A tyrosine on the last helix of the target, the bacterial chaperone DnaJ, stands amid a stretch of isoleucines, leucines and alanines. The starting design, an 86-residue minibinder, lays two helices along this largely hydrophobic surface. Every structure and binding outcome described here is computed rather than measured.

Target sequence: MTLARDHYATLGVAPNATPELIKAAYRKKATQYHPDKNPSPDAAARFREVQEAYEVVSNPERRKAYDDYRQRSLIDDPLAVAREISAKYIQEIMN

Starting binder: SKLKKLKRKIKKAKAFLKVLKAFLKEVERIIKALEKEASESEDSEVIEKKISRLKEAREFLEEQKEKVKKLIKKFEEEVEEVEAEQ

A model of the two together, with the target as the first chain:
């Protein structure tokens, strides 16, 4: 089974990012996609993705569980994980 | 503006490059750990298959890293062109 979403990719940070960098990235993306400031049809969906990612990786216990799950996914199907992460980032660059 | 969009793309691409480098380090650490486990295990065939699949992902990520480096260079050249037109 594939990793449906990479929370680090959603926030645009490395998996080893410090909590401070994660918080800063969240603030930046949340402001960028906030429905009040961004009327784009896609903004609401991206805003929810950013919120979901932050809820997981901002909490140390949930982040630990997520990192363990992510590592198991890498061992189970590493190319699928690599392709999913790369596609997400390319979409962000081109968007 | 065209210049502002290009600079934003460069920032995103550079951030992605950092993520790719970190991801490659993570994959490499897992490969090394599995190679040690394989050398210490009599049931190494399953472990070696995992290593092979991780090496395929490593190759893909290296290719993505090089593509992103080229993309950054392309965007930087476009910025220089736009600035020179002023």
């Amino acid at each position: 089974m594939t990793l449906a979403r990479d929370h680090y990719a959603t926030l645009g940070v490395a998996p080893n990012a410090t909590p401070e960098l994660i918080k800063a990235a969240y603030r930046k993306k949340a402001t960028q996609y906030h429905p009040d400031k961004n009327p784009s049809p896609d903004a609401a969906a991206r805003f929810r993705e950013v919120q979901e990612a932050y809820e997981v990786v901002s909490n140390p216990e949930r982040r630990k569980a997520y990192d363990d799950y992510r590592q198991r996914s890498l061992i189970d199907d590493p190319l699928a994980v690599a392709r999913e992460i790369s596609a997400k980032y390319i979409q962000e660059i081109m968007n | 503006s065209k210049l502002k969009k290009l600079k934003r793309k460069i920032k995103k691409a550079k951030a992605f490059l950092k993520v790719l480098k970190a991801f490659l380090k993570e994959v490499e650490r897992i490969i090394k750990a599995l190679e040690k486990e394989a050398s210490e295990s009599e049931d190494s065939e399953v472990i070696e298959k995992k290593i092979s699949r991780l090496k395929e992902a490593r190759e893909f990520l290296e290719e993505q890293k090089e593509k992103v480096k080229k993309l950054i260079k392309k965007f930087e050249e476009e910025v220089e062109e736009v600035e020179a037109e002023q």

Each round mutates the current lead, which at first is the starting binder.

## Round 1

Lys12→Met, in the binder's first helix, is expected to leave affinity intact. Lysine hydrogen-bonds to the backbone of the target's Glu92 and rests on Ile93. Methionine gives up that bond but packs against target Gly12, Tyr89, Glu92 and Ile93, apparently an even trade. The mutation is not kept.

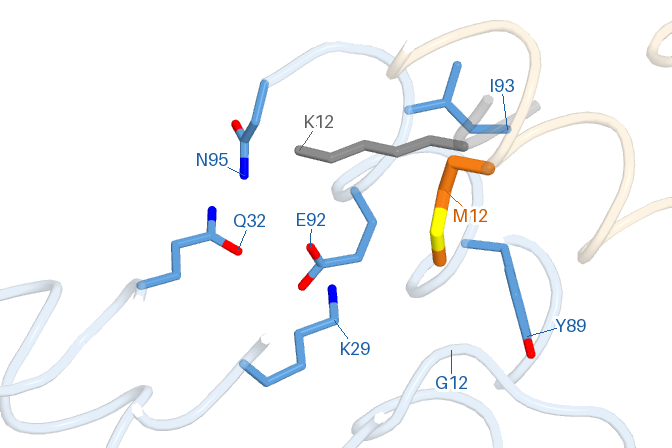
Lys12→Met beside target Gly12, Tyr89, Glu92 and Ile93, with the old side chain gray, the new one orange and the target's residues blue. These views use one predicted model apiece and draw its polar contacts as dashes; some don't hold up in repeat predictions, and the text doesn't count them.

## Round 2

With Ile10→Val, Phe23→Leu, Glu26→Gln and Leu54→Thr, the binder's predicted hold on the target is firmer. Leu23 keeps the target's Leu74 and Ile85 but lets go of Ala82, and Gln26 stays on Leu74 without glutamate's salt bridge to Arg70. Thr54 meets target Pro78 as leucine does, while position 10 has no lasting contact either way. These mostly reduced contacts do not explain the gain, and no single mutation can take the credit. All four enter the current lead.

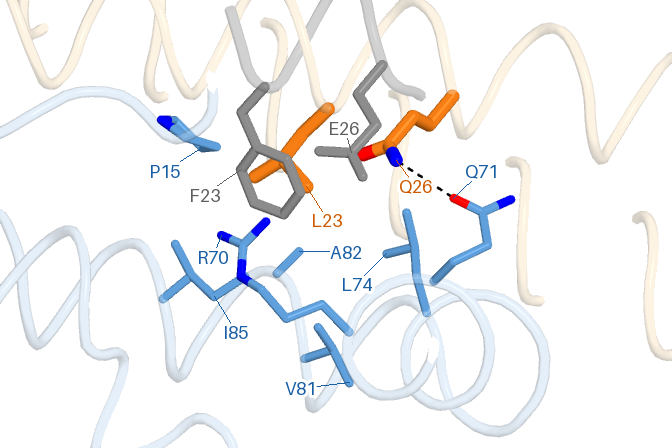
Phe23→Leu and Glu26→Gln near target Arg70, Leu74, Ala82 and Ile85.

## Round 3

Ala15→Thr presumably makes the binder superior to the current lead in modelled binding. Alanine only grazes the target loop from Gly12 to Ala14, whereas threonine settles against Val13. Its branched side chain probably fills a small gap there, and it is carried forward.

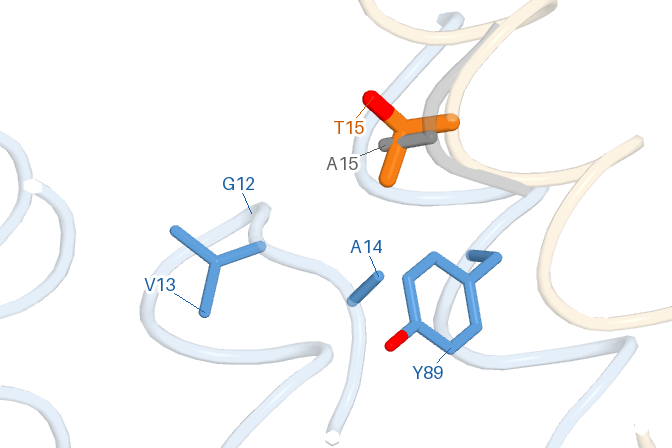
Ala15→Thr beside target Gly12, Val13, Ala14 and Tyr89.

## Round 4

Carrying Arg8→Met, Leu23→Glu, Ala57→Val and Gln64→Thr, the binder is predicted to bind far worse than the current lead. No reliable complex emerges, so only the old contacts offer clues. Glu23 would put a charge against the target's Ile85, and Val57 may crowd Pro78 and Leu79, where alanine fits. Binder Arg8 and Gln64 have little or no contact to lose. The set is dropped.

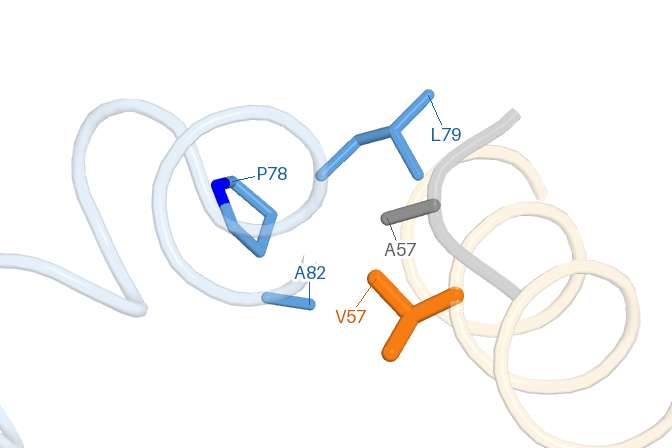
Ala57→Val with target Pro78, Leu79 and Ala82.

## Round 5

Against the current lead, Lys9→Phe with Ala13→Lys confers diminished predicted binding. Both original residues just brush the target's Ile93; Lys13 still does, and Phe9 finds no steady partner. Binder Lys12 loses its hydrogen bond and packing with target Glu92, and binder Phe75 leaves Ile93, so the cost may be indirect. Neither mutation is retained.

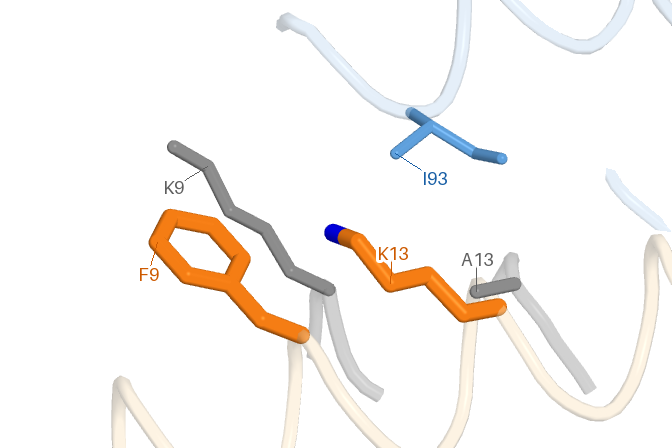
Lys9→Phe and Ala13→Lys near target Ile93.

## Round 6

The Phe16→Arg, Glu56→Phe variant probably binds the target far worse, according to the prediction. It cannot be placed on the target with confidence. In the current lead, Phe16 nestles among the target's Ser86, Tyr89, Ile90 and Ile93, while Glu56 hardly reaches Leu79. A charge in that greasy patch is the likelier cause, and both mutations are discarded.

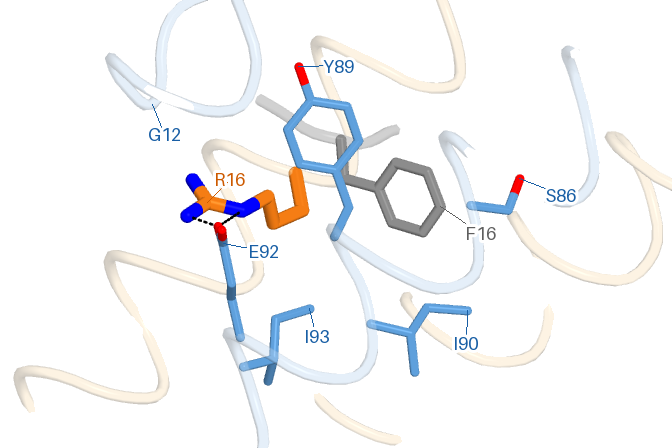
Phe16→Arg among target Ser86, Tyr89, Ile90 and Ile93.

## Round 7

Leu20→Val, Leu23→Met, Ile30→Tyr and Glu56→Leu together are expected to leave affinity about where it is. Met23 adds the target's Leu74 to the Ile85 contact, while Tyr30 gives up Leu74 and keeps Ile75. Val20 loses a faint touch on target Ser86, and Leu56, like glutamate, only skims Leu79. Small gains and losses seem to cancel, and the current lead stays.

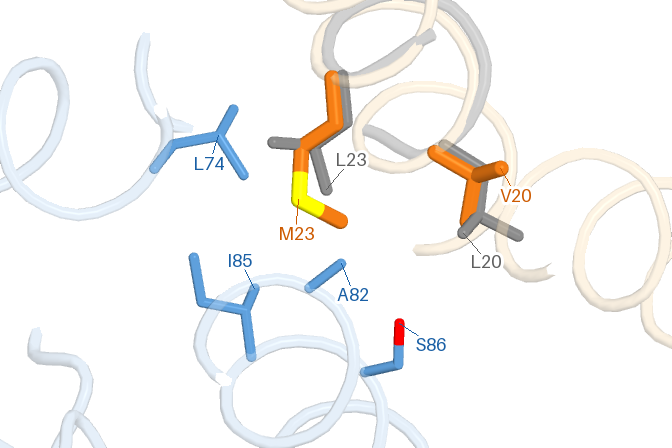
Leu20→Val and Leu23→Met near target Leu74, Ala82, Ile85 and Ser86.

## Round 8

With Phe16→Trp and Phe60→Thr, the modelled grip is much looser than the current lead's. Tryptophan keeps most of the phenylalanine's partners but trades the target's Ile90 for Ile85. On the binder's second helix, Phe60 covers target Leu79, Ala82, Arg83 and Ser86, a surface that the short threonine scarcely reaches. Either change could be costly, and a few new contacts elsewhere evidently fail to compensate. The pair is set aside.

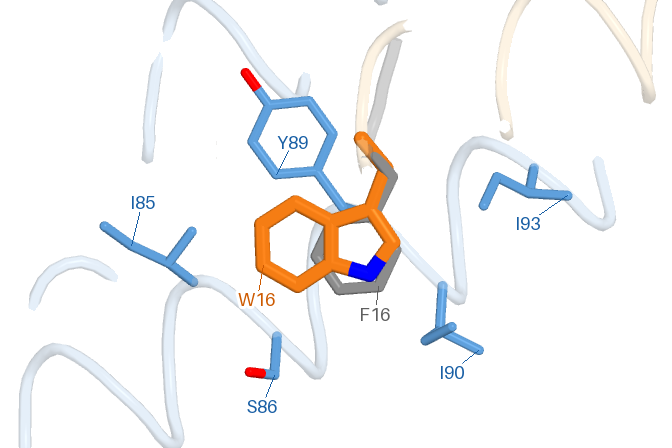
Phe16→Trp among target Ile85, Ser86, Tyr89, Ile90 and Ile93.

## Round 9

Phe16→Ala, Val19→Leu, Ala57→Trp and Phe60→Ser make the binder far inferior to the current lead in predicted binding. The model finds no dependable arrangement. Both interface phenylalanines shrink, a large ring replaces the alanine against the target's Pro78 and Leu79, and the valine on target Ala14 and Tyr89 grows. Cavities and crowding may both contribute, and none of the four is kept.

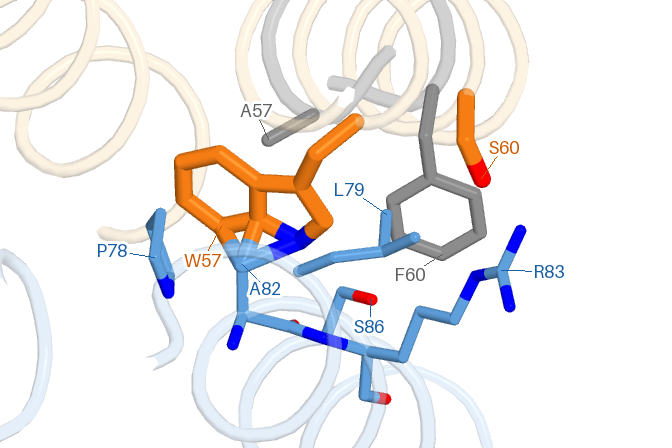
Ala57→Trp and Phe60→Ser facing target Pro78, Leu79, Ala82, Arg83 and Ser86.

## Round 10

Carrying Phe16→Asn and Glu56→Leu, the binder is expected to bind much more weakly. The small, polar asparagine keeps the target's Tyr89 and Ile93 but loses Ser86 and Ile90. Leu56 again barely reaches target Leu79, and it also appears in the neutral round 7, so suspicion falls mainly on position 16. The current lead is unchanged.

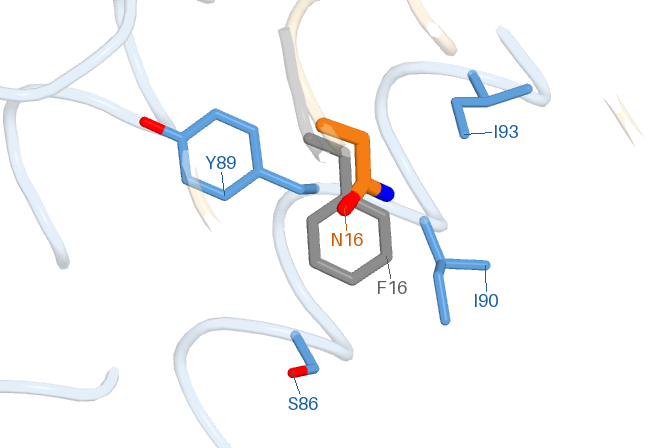
Phe16→Asn with target Ser86, Tyr89, Ile90 and Ile93.

## Round 11

Lys9→Arg, Val27→Ile, Ala57→Lys and Leu61→Met confer sharply diminished predicted binding. No trustworthy complex results. Three swaps are conservative, at positions lying by the target's Ile93, Leu74 and Ala82 respectively. Lys57 is the drastic one, bringing length and charge against target Pro78 and Leu79, which makes it a plausible but unproven cause. All are dropped.

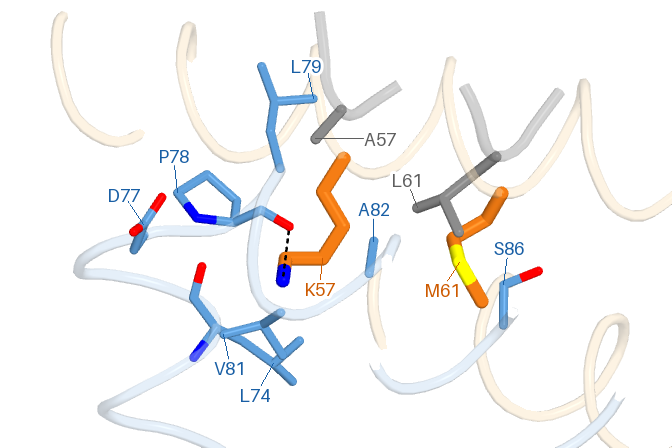
Ala57→Lys and Leu61→Met near target Pro78, Leu79 and Ala82.

## Round 12

The variant with Arg8→Asn, Ala13→Gly, Ala57→Gln and Leu61→Val is computed to bind far worse. Again the binder has no convincing placement, and again a larger residue replaces the alanine on the target's Pro78 and Leu79. Val61 may also fall short of target Ala82, and glycine may weaken the binder's first helix. Nothing is carried forward.

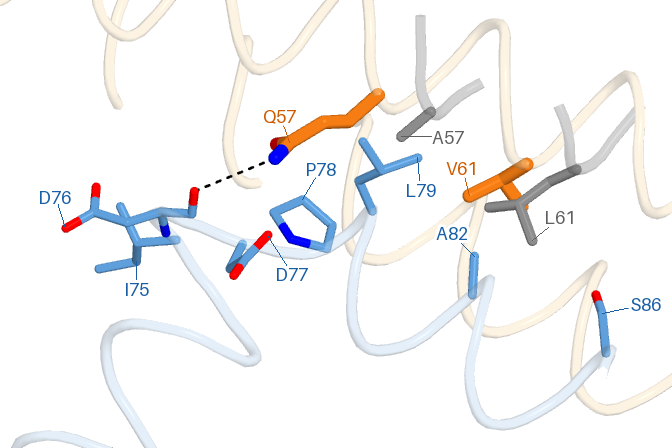
Ala57→Gln and Leu61→Val near target Pro78, Leu79 and Ala82.

## Round 13

Phe16→Tyr, Arg53→Lys, Glu56→Tyr and Leu61→Phe are expected to lower affinity greatly. Tyr16 gains a hydrogen bond to the target's Ser86 but loses Ile90. Tyr56 now packs on target Leu79, Phe61 stays on Ala82, and Lys53 remains peripheral. Meanwhile binder Thr54 and Phe60 lose target Pro78 and Leu79 respectively, suggesting that the added rings disturb the second helix's fit. The set is rejected.

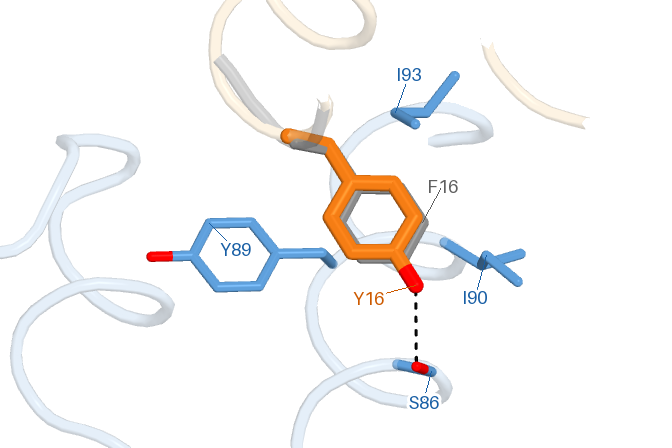
Phe16→Tyr beside target Ser86, Tyr89, Ile90 and Ile93.

## Round 14

With Lys18→Gln and Ala22→Met, the predicted hold is much firmer than the current lead's. Neither original residue has a steady partner on the target. Gln18 now packs on the target's Ala14 and hydrogen-bonds to Asn16, while the longer Met22 reaches Pro15 and Asn16. The pair seems to extend the interface along this loop, though their separate shares are unknown. Both join the current lead.

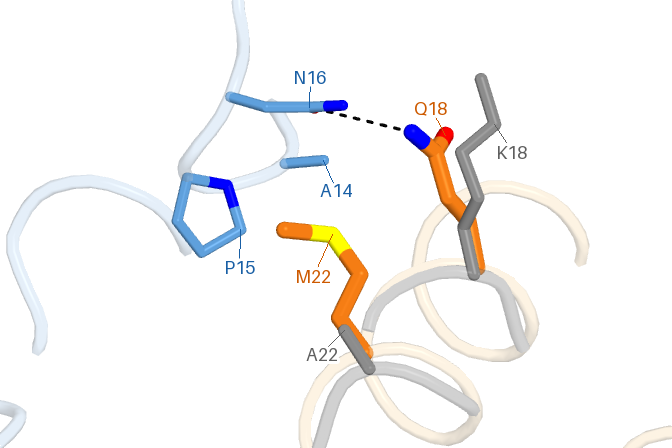
Lys18→Gln and Ala22→Met at target Ala14, Pro15 and Asn16.

## Round 15

Lys12→Met with Glu66→Ala leaves the binder on par with the current lead in predicted binding. Lysine here hydrogen-bonds to the backbone of the target's Glu92 and Asn95 but lies near the like-charged Lys29. Methionine sheds both the bonds and the repulsion, and packs on target Gly12, Tyr89, Glu92 and Ile93. Position 66 stays off the interface. Neither mutation is adopted.

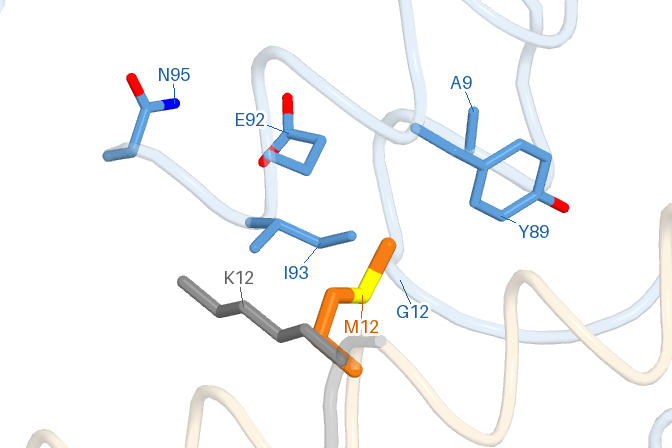
Lys12→Met among target Gly12, Tyr89, Glu92, Ile93 and Asn95.

## Round 16

Carrying Lys12→Met alone, the binder is predicted to bind like the current lead. Packing on the target's Gly12, Glu92 and Ile93 again appears to offset the lost backbone hydrogen bonds, this time without Tyr89. Lysine stays.

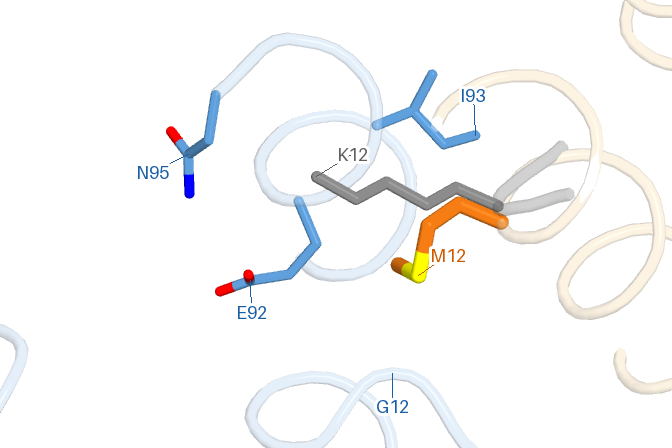
Lys12→Met with target Gly12, Glu92, Ile93 and Asn95.

## Round 17

Phe16→Asp with Met22→Trp confers greatly diminished modelled binding. Trp22 preserves methionine's contacts with the target's Pro15 and Asn16, but Asp16 loses Ser86 and Ile90 and sets a charge by Tyr89 and Ile93. Binder Lys12 swaps its backbone bond to target Glu92 for a salt bridge, and binder Thr15 leaves target Val13. Losing the phenylalanine is probably the main cost, and the pair is not kept.

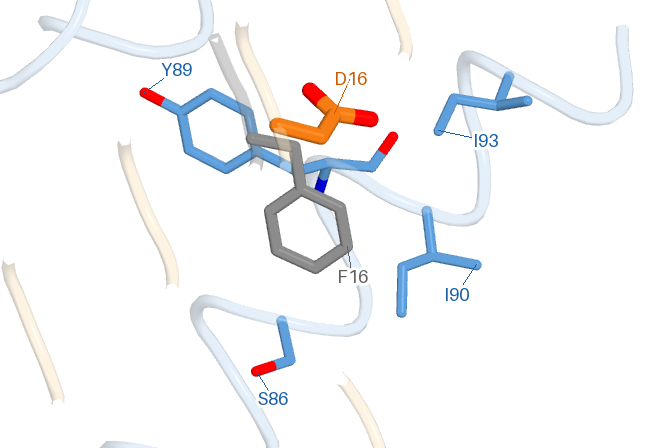
Phe16→Asp among target Ser86, Tyr89, Ile90 and Ile93.

## The resulting design

The best design is the lead from round 14, which carries Ile10→Val, Ala15→Thr, Lys18→Gln, Ala22→Met, Phe23→Leu, Glu26→Gln and Leu54→Thr. It is predicted to bind far better than the starting binder, with a confidently modelled interface.

Final binder: SKLKKLKRKVKKAKTFLQVLKMLLKQVERIIKALEKEASESEDSEVIEKKISRTKEAREFLEEQKEKVKKLIKKFEEEVEEVEAEQ

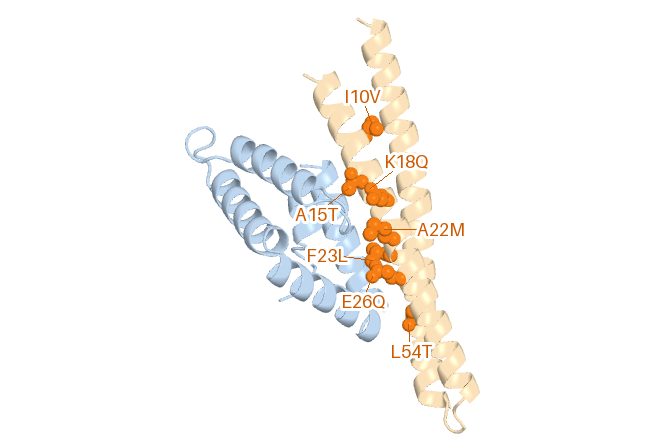
The whole final complex, with the target pale blue, the binder pale orange and the side chains that differ from the start as orange spheres.

## What the target wants

The predictions favor two phenylalanines on the binder: Phe16 against the target's Ser86, Tyr89, Ile90 and Ile93, and Phe60 across Leu79, Ala82, Arg83 and Ser86. Every variant replacing Phe16 fares far worse, even with another aromatic, and those that can be modelled all lose target Ile90. Binder position 57, on target Pro78 and Leu79, appears to need a residue as small as alanine. These three positions are only ever changed alongside others, so their roles are inferred.

Predicted gains come from engaging the target loop from Val13 to Asn16, with threonine at binder position 15 and the pairing of glutamine at 18 and methionine at 22. Hydrophobic side chains at binder positions 19, 23, 27, 30 and 61 complete the surface. Position 12 accepts lysine or methionine, and the salt bridge from position 26 seems dispensable. The changes to avoid are charges on the hydrophobic face, smaller residues at 16 or 60, and extra bulk at 57.